The target was an antibiotic biosynthesis monooxygenase from Pseudomonadota: MIIVAGYLTVDPGQLTTFERAIAEVVDTVRKEDGCLHYSVLAEDRERGRINVTEVWRDQAAVDTHLAQPWIKDLFARVLPLIKSTDAPIYEVVGVRERHG

The starting binder was a nanobody of 126 residues: QVQLQESGGGLVQAGGSLTLSCAVSGLTVSSNPMGWFRQAPGKEREFVAAIRSGSGRTYYTDSVKGRFTISRDNAKNTVFLQMNSLKPEDTAVYYCAANPVLYNSGGALSYFVAYWGQGTQVTVSS

Residues are numbered sequentially along each chain, not by an antibody scheme. Every structure and outcome here was computed, with effects judged by comparing predicted interfaces rather than by experiment.

The site combined a helical surface with a neighboring strand. The nanobody's third binding loop, CDR3, covered the helical part. Its V101, Y103, F112 and A114 lay across the target's L66, A67, K72, F75 and L79, flanked by N104 at target D63 and Y115 at target P80. From the other loops, S31 and N32 (CDR1) and S53 (CDR2) hydrogen-bonded to the backbone of the target strand at K83 and T85.

## Trial 1: S53P, N104L, A114T

Combining S53P in CDR2 with N104L and A114T in CDR3 gave a poorer predicted binder than the start. The original residues had engaged the target's T85, D63 and L79, respectively, but the variant could not be placed reliably. Proline lacks the hydroxyl that serine offered to T85, one possible cost. The start remained the working design.

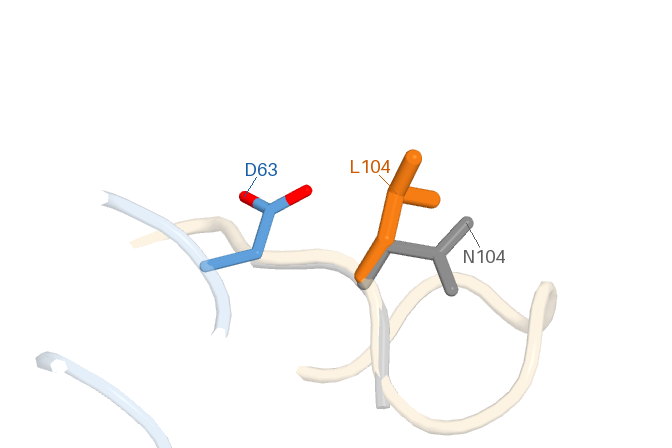
N104L near target D63, overlaid on the earlier pose, with the old side chain gray, the new one orange and the target residue blue. These views use one predicted model apiece and draw its polar contacts as dashes; the text counts only contacts that most of the models share.

## Trial 2: V101L, Y103W

The CDR3 mutations V101L and Y103W came out behind in the prediction. V101 had rested against the target's L66 and F75, and Y103 against L66 and A67. The larger replacements may have crowded this shared patch, although no trustworthy pose emerged to show it.

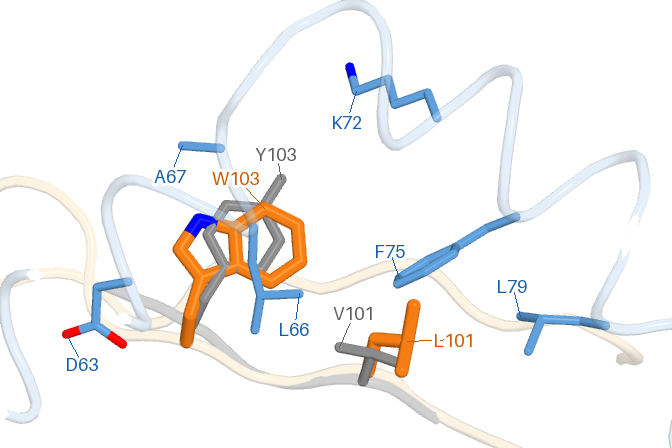
V101L and Y103W on the earlier pose, near target L66, A67 and F75.

## Trial 3: S31H, Y103M

S31H in CDR1 and Y103M in CDR3 were predicted to diminish binding. S31 had touched target S84 and paired backbone to backbone with T85, while Y103 covered target L66 and A67. The variant's position was uncertain. Flexible methionine may be a poor substitute for a flat ring, or histidine too bulky beside the strand.

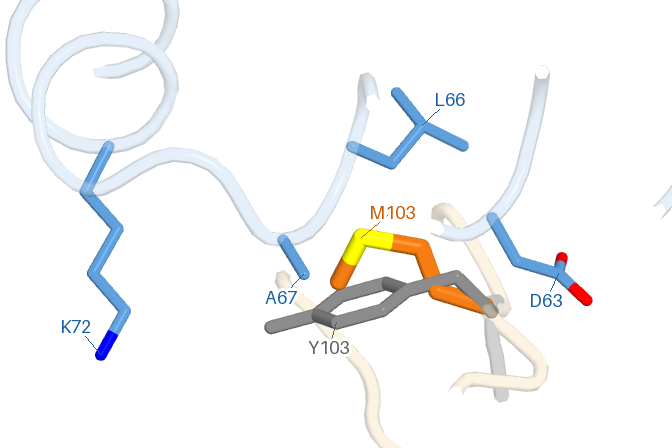
Y103M on the earlier pose, near target D63, L66 and A67.

## Trial 4: R52K, N99L, N104T

R52K in CDR2, with N99L and N104T in CDR3, left predicted binding about the same. R52 and N99 had only grazed the target, whereas N104 had leaned on its D63 and bonded to it through the binder backbone. The nanobody adopted a different pose in which none of the new residues made steady contact, so these positions do not explain the tie. The mutations were not kept.

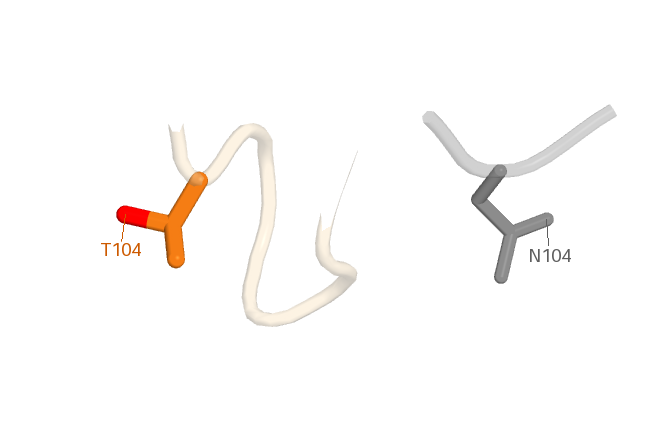
N104T with the old binder laid onto the new pose and no target residue near enough to draw.

## Trial 5: R52S, G54R, F112Y

With R52S and G54R in CDR2 and F112Y in CDR3, the nanobody was a far better predicted binder. Where glycine had made no lasting contact, R54 lay against the target's acidic D86 and formed a salt bridge. Y112 preserved the ring's packing on target K72 and F75 and reached L66, hydrogen-bonding to its backbone, which tyrosine's added hydroxyl makes possible. S52 had no steady partner.

Elsewhere, binder L27 settled against target K83 and binder N99 bonded to target T85, while N104 lost its packing on target D63. The salt bridge and the hydroxyl are both plausible sources of the gain, but they arrived together. All three mutations entered the working design.

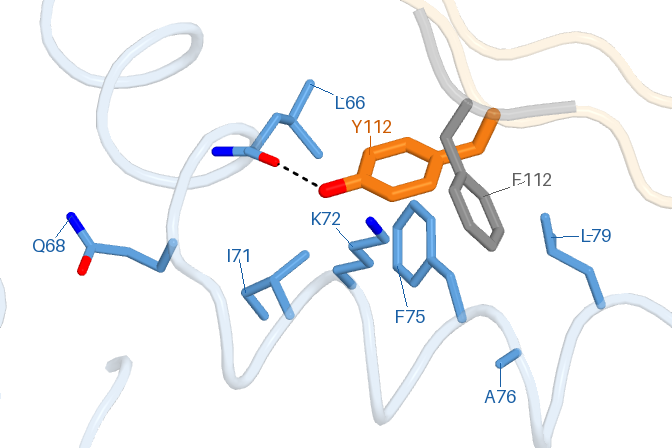
F112Y among target L66, I71, K72 and F75.

## Trial 6: P33F, Y112T

P33F in CDR1 and Y112T in CDR3 were predicted to destabilize the complex greatly. Threonine lost tyrosine's bond to target L66 and only skimmed K72, F75 and L79, probably because it is too short to span that surface. F33 brushed target T85 where proline had packed, and binder N99 lost its bond there. A new hydrogen bond from binder N104 to target D63 did not compensate.

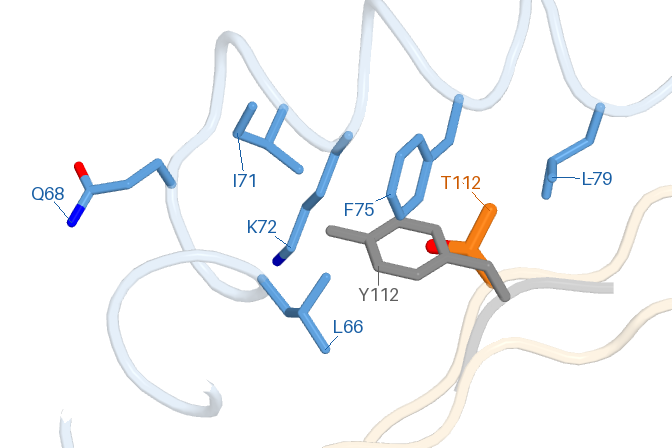
Y112T beside target L66, K72, F75 and L79.

## Trial 7: R54K, S105T, A114R

R54K in CDR2, with S105T and A114R in CDR3, was expected to reduce affinity sharply. R54 had paired with target D86, S105 had grazed A67, and A114 had sat against L79. No dependable pose remained. Lysine keeps arginine's charge but not its reach or shape, and a long, charged residue at 114 may suit the target's leucine poorly.

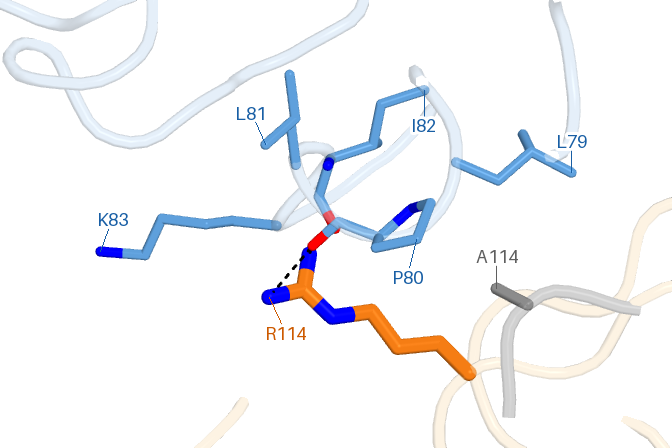
A114R near target L79, P80 and I82.

## Trial 8: N99S, Y103S

The CDR3 pair N99S and Y103S fell far behind in the prediction. N99 had hydrogen-bonded to target T85, and Y103 had spread over target D63, L66 and A67. Serine may be too small for either job, though the prediction was too uncertain to show new contacts.

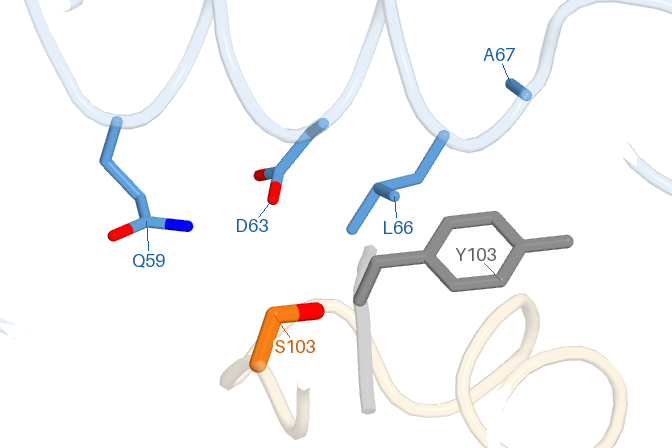
Y103S near target D63, L66 and A67.

## Trial 9: L102H, A114V

L102H and A114V, both in CDR3, made a much poorer predicted binder. L102 had hardly touched target L66, and A114 had packed against target L79. Branched valine might not fit where alanine did, or polar histidine might unsettle the loop. Without a reliable pose, the contacts leave so large a loss unexplained.

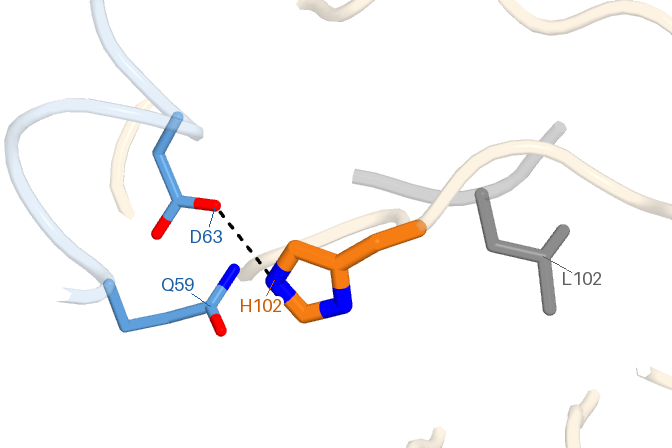
L102H near target Q59 and D63.

## Trial 10: S105Y, Y115W

S105Y and Y115W in CDR3 came out roughly level in the prediction. Y105 rested on target A67, which serine had scarcely reached. W115 stayed against target P80 but lost tyrosine's hydrogen bond to its backbone. The added packing may have offset the missing bond, and the working design stayed as it was.

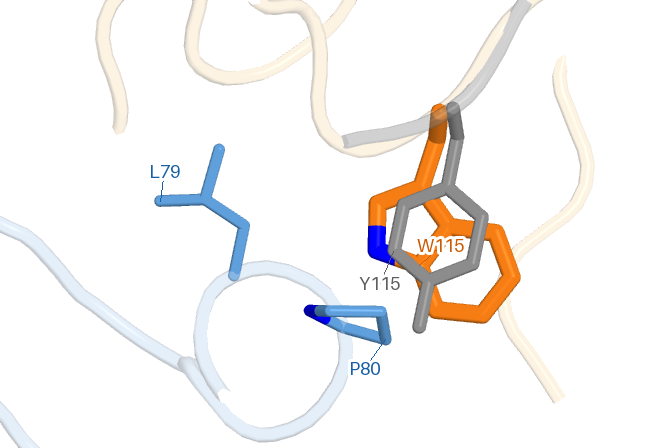
Y115W beside target L79 and P80.

## Trial 11: S31K, N32Y, Y112F

S31K and N32Y in CDR1, with the CDR3 reversion Y112F, were predicted to diminish binding severely. S31 and N32 had bonded to the target backbone at T85 and K83, and Y112 at L66. The variant found no convincing placement. Bulkier residues may have disturbed the strand contacts, and phenylalanine has no hydroxyl to offer L66.

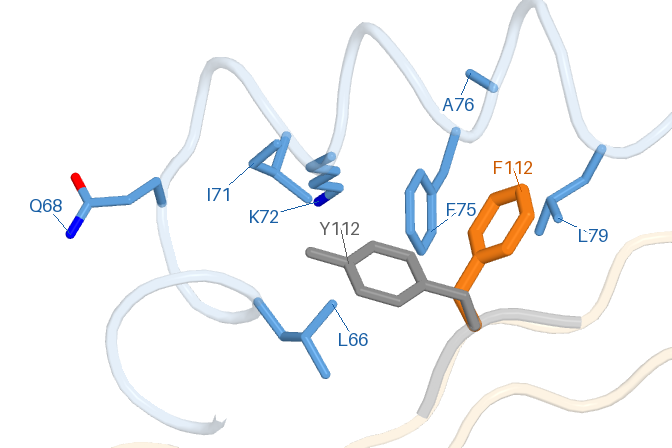
Y112F on the earlier pose, among target L66, K72 and F75.

## Trial 12: N104R, S110R

N104R and S110R in CDR3 were predicted to boost binding. R104 retained the bond to target D63 through its own backbone, and position 110 had no steady contact before or after. Added positive charge might help near the acidic D63, but no new salt bridge appeared, and the contacts do not account for the gain. Both mutations were carried forward.

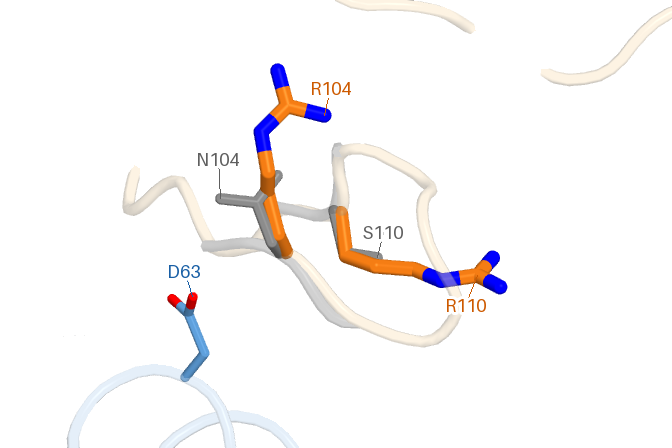
N104R and S110R, shown with target D63.

## Trial 13: G26N, N32L

The CDR1 mutations G26N and N32L came out ahead in the prediction. Position 26 still only brushed target K83. L32 traded asparagine's hydrogen bond to the K83 backbone for packing along the target's I82, K83, S84 and T85, suggesting that nonpolar coverage suits this stretch.

The surroundings adjusted too. Binder S53 gained a bond to target T85 as N99 lost its own, and binder V101 reached target L79. Binder P33 and R54 lost their packing on target T85 and D86, respectively, though the salt bridge survived. Both mutations joined the working design.

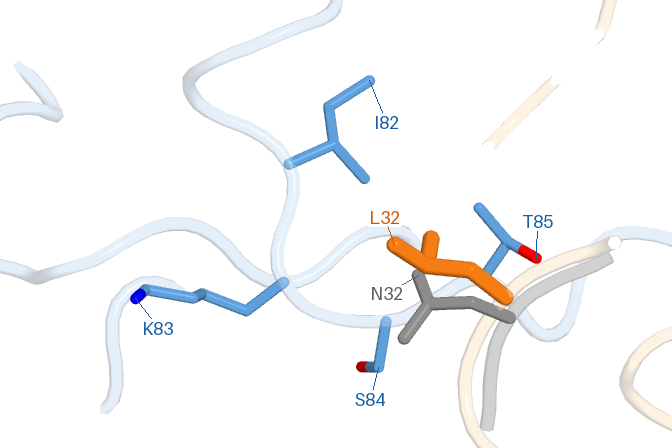
N32L along target I82, K83, S84 and T85.

## Trial 14: S53T, V113I

S53T in CDR2 and V113I in CDR3 produced a far poorer predicted binder. S53 had bonded to both the backbone and side chain of target T85, while V113 barely reached target L79. Threonine retains a hydroxyl, but its extra methyl may spoil the bonding geometry. The pose was unresolved, and an effect of isoleucine on CDR3 is also possible.

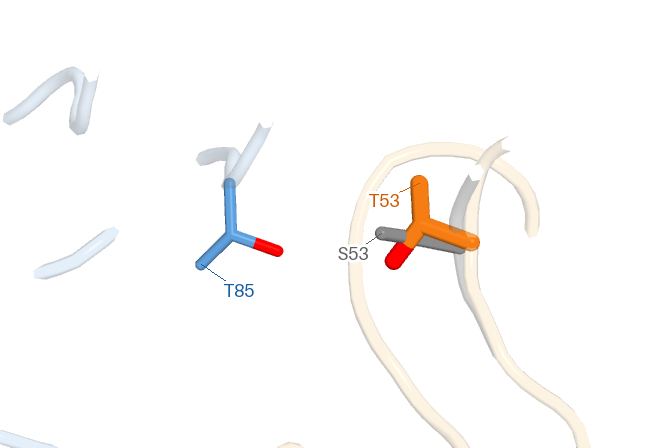
S53T on the earlier pose, beside target T85.

## Trial 15: L32F, S53R, R104M

L32F, S53R and R104M, one in each CDR, were predicted to destabilize the complex substantially. L32 and S53 had both fitted against the target strand at T85, where larger side chains might lack room. R104 had used its backbone to bond to target D63, which methionine could in principle also do. No reliable pose was available to check either idea.

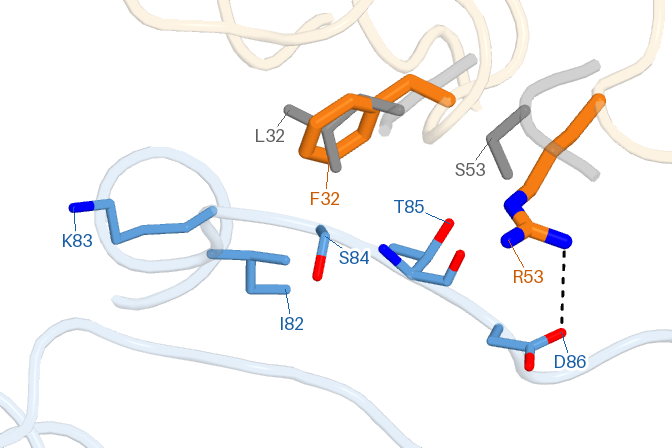
L32F and S53R along the target from I82 to D86.

## Trial 16: L32Q, P33T

In CDR1, L32Q and P33T were expected to reduce affinity. Of leucine's contacts along target I82 to T85, glutamine kept only T85, which position 33 continued to graze. Binder S53 also lost its bond to that threonine's side chain. Binder R54 and V101 regained packing on target D86 and L66, respectively, but the net loss fits a preference for leucine at 32.

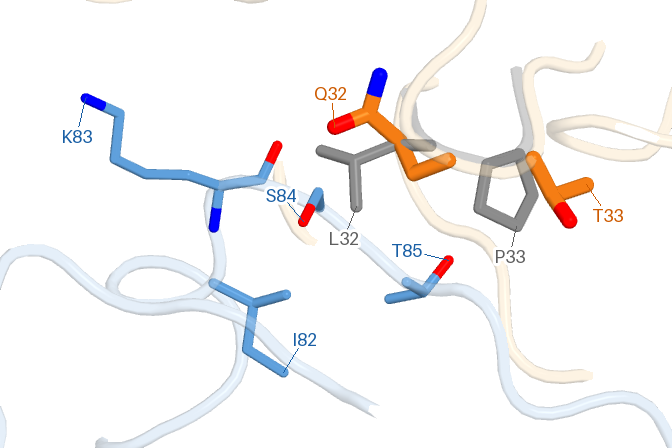
L32Q and P33T beside target I82 through T85.

## Trial 17: L27E, R104F

The variant with L27E in CDR1 and R104F in CDR3 came out behind in the prediction. E27 lay closer against target K83 than leucine had, without forming a salt bridge, and F104 kept the backbone bond to target D63. Binder V101 gained packing on target L66, while L32 slipped off target T85. That slip or the reduced positive charge may have mattered.

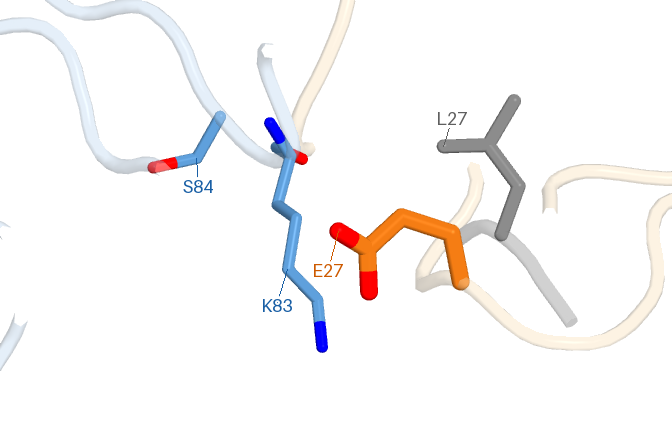
L27E near target K83 and S84.

## Trial 18: N26G, L32N, R54G

The reversions N26G and L32N in CDR1 and R54G in CDR2 were predicted to diminish binding greatly. N26 had only skimmed target K83, but L32 had covered target I82 to T85, and R54 had paired with target D86 and rested on P88. The variant had no well-defined pose. Its loss exceeded the earlier gain from the CDR1 pair, which suggests that R54 mattered in its own right.

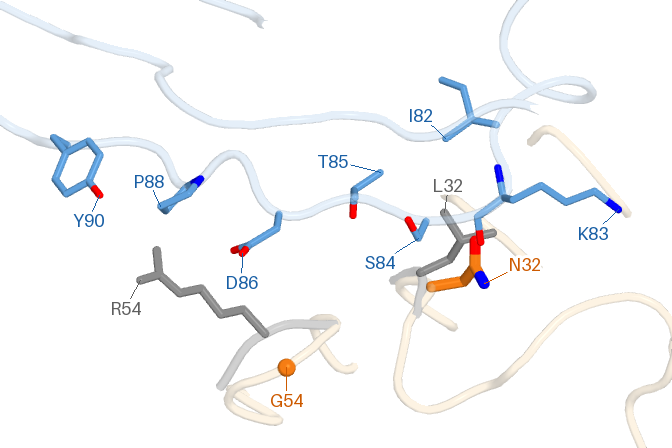
L32N and R54G on the earlier pose, near target K83, T85, D86 and P88.

## Trial 19: R54K, Y103N

R54K in CDR2 and Y103N in CDR3 finished far behind in the prediction. Lysine may not reproduce arginine's fit against target D86 and P88, and asparagine lacks the ring that had covered target D63, L66 and A67. The variant's placement was doubtful, and either mutation could have been responsible.

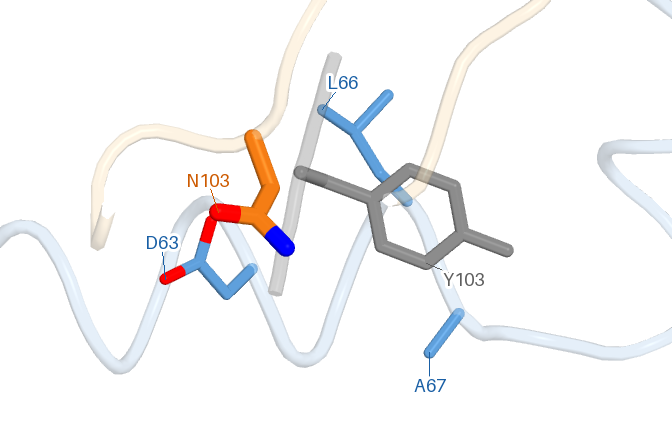
Y103N on the earlier pose, near target D63, L66 and A67.

## What the target wants

The best design came from trial 13 and carried G26N, N32L, R52S, G54R, N104R, S110R and F112Y. It was a far better predicted binder than the start, with a confidently modelled interface.

Its sequence was: QVQLQESGGGLVQAGGSLTLSCAVSNLTVSSLPMGWFRQAPGKEREFVAAISSRSGRTYYTDSVKGRFTISRDNAKNTVFLQMNSLKPEDTAVYYCAANPVLYRSGGALRYYVAYWGQGTQVTVSS

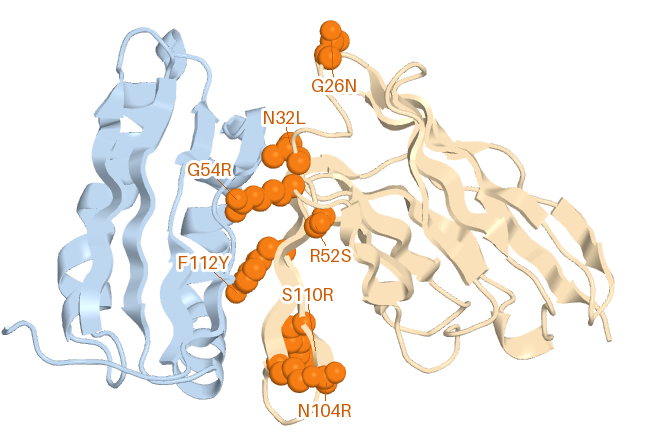
The final complex, with the target pale blue, the binder pale orange and side chains that differ from the start as orange spheres.

Because mutations always came in groups, preferences at single positions are inferences. Along the target strand, the predictions favor backbone pairing from binder S31, a medium-sized nonpolar leucine at 32, a small serine at 53 to bond with target T85, and arginine at 54 to meet target D86.

On the helical surface, they favor tyrosine at 103 over target L66 and A67, and tyrosine at 112 to cover target I71, K72 and F75 while bonding to the L66 backbone. Compact V101 and A114 sit against target L79, and Y115 holds target P80. Arginines at 104 and 110 were favored as a pair, for unclear reasons.

The predictions argue against replacing Y103 or Y112, exchanging R54 even for lysine, putting an aromatic or polar residue in place of L32, or enlarging the small side chains at 53 and 114.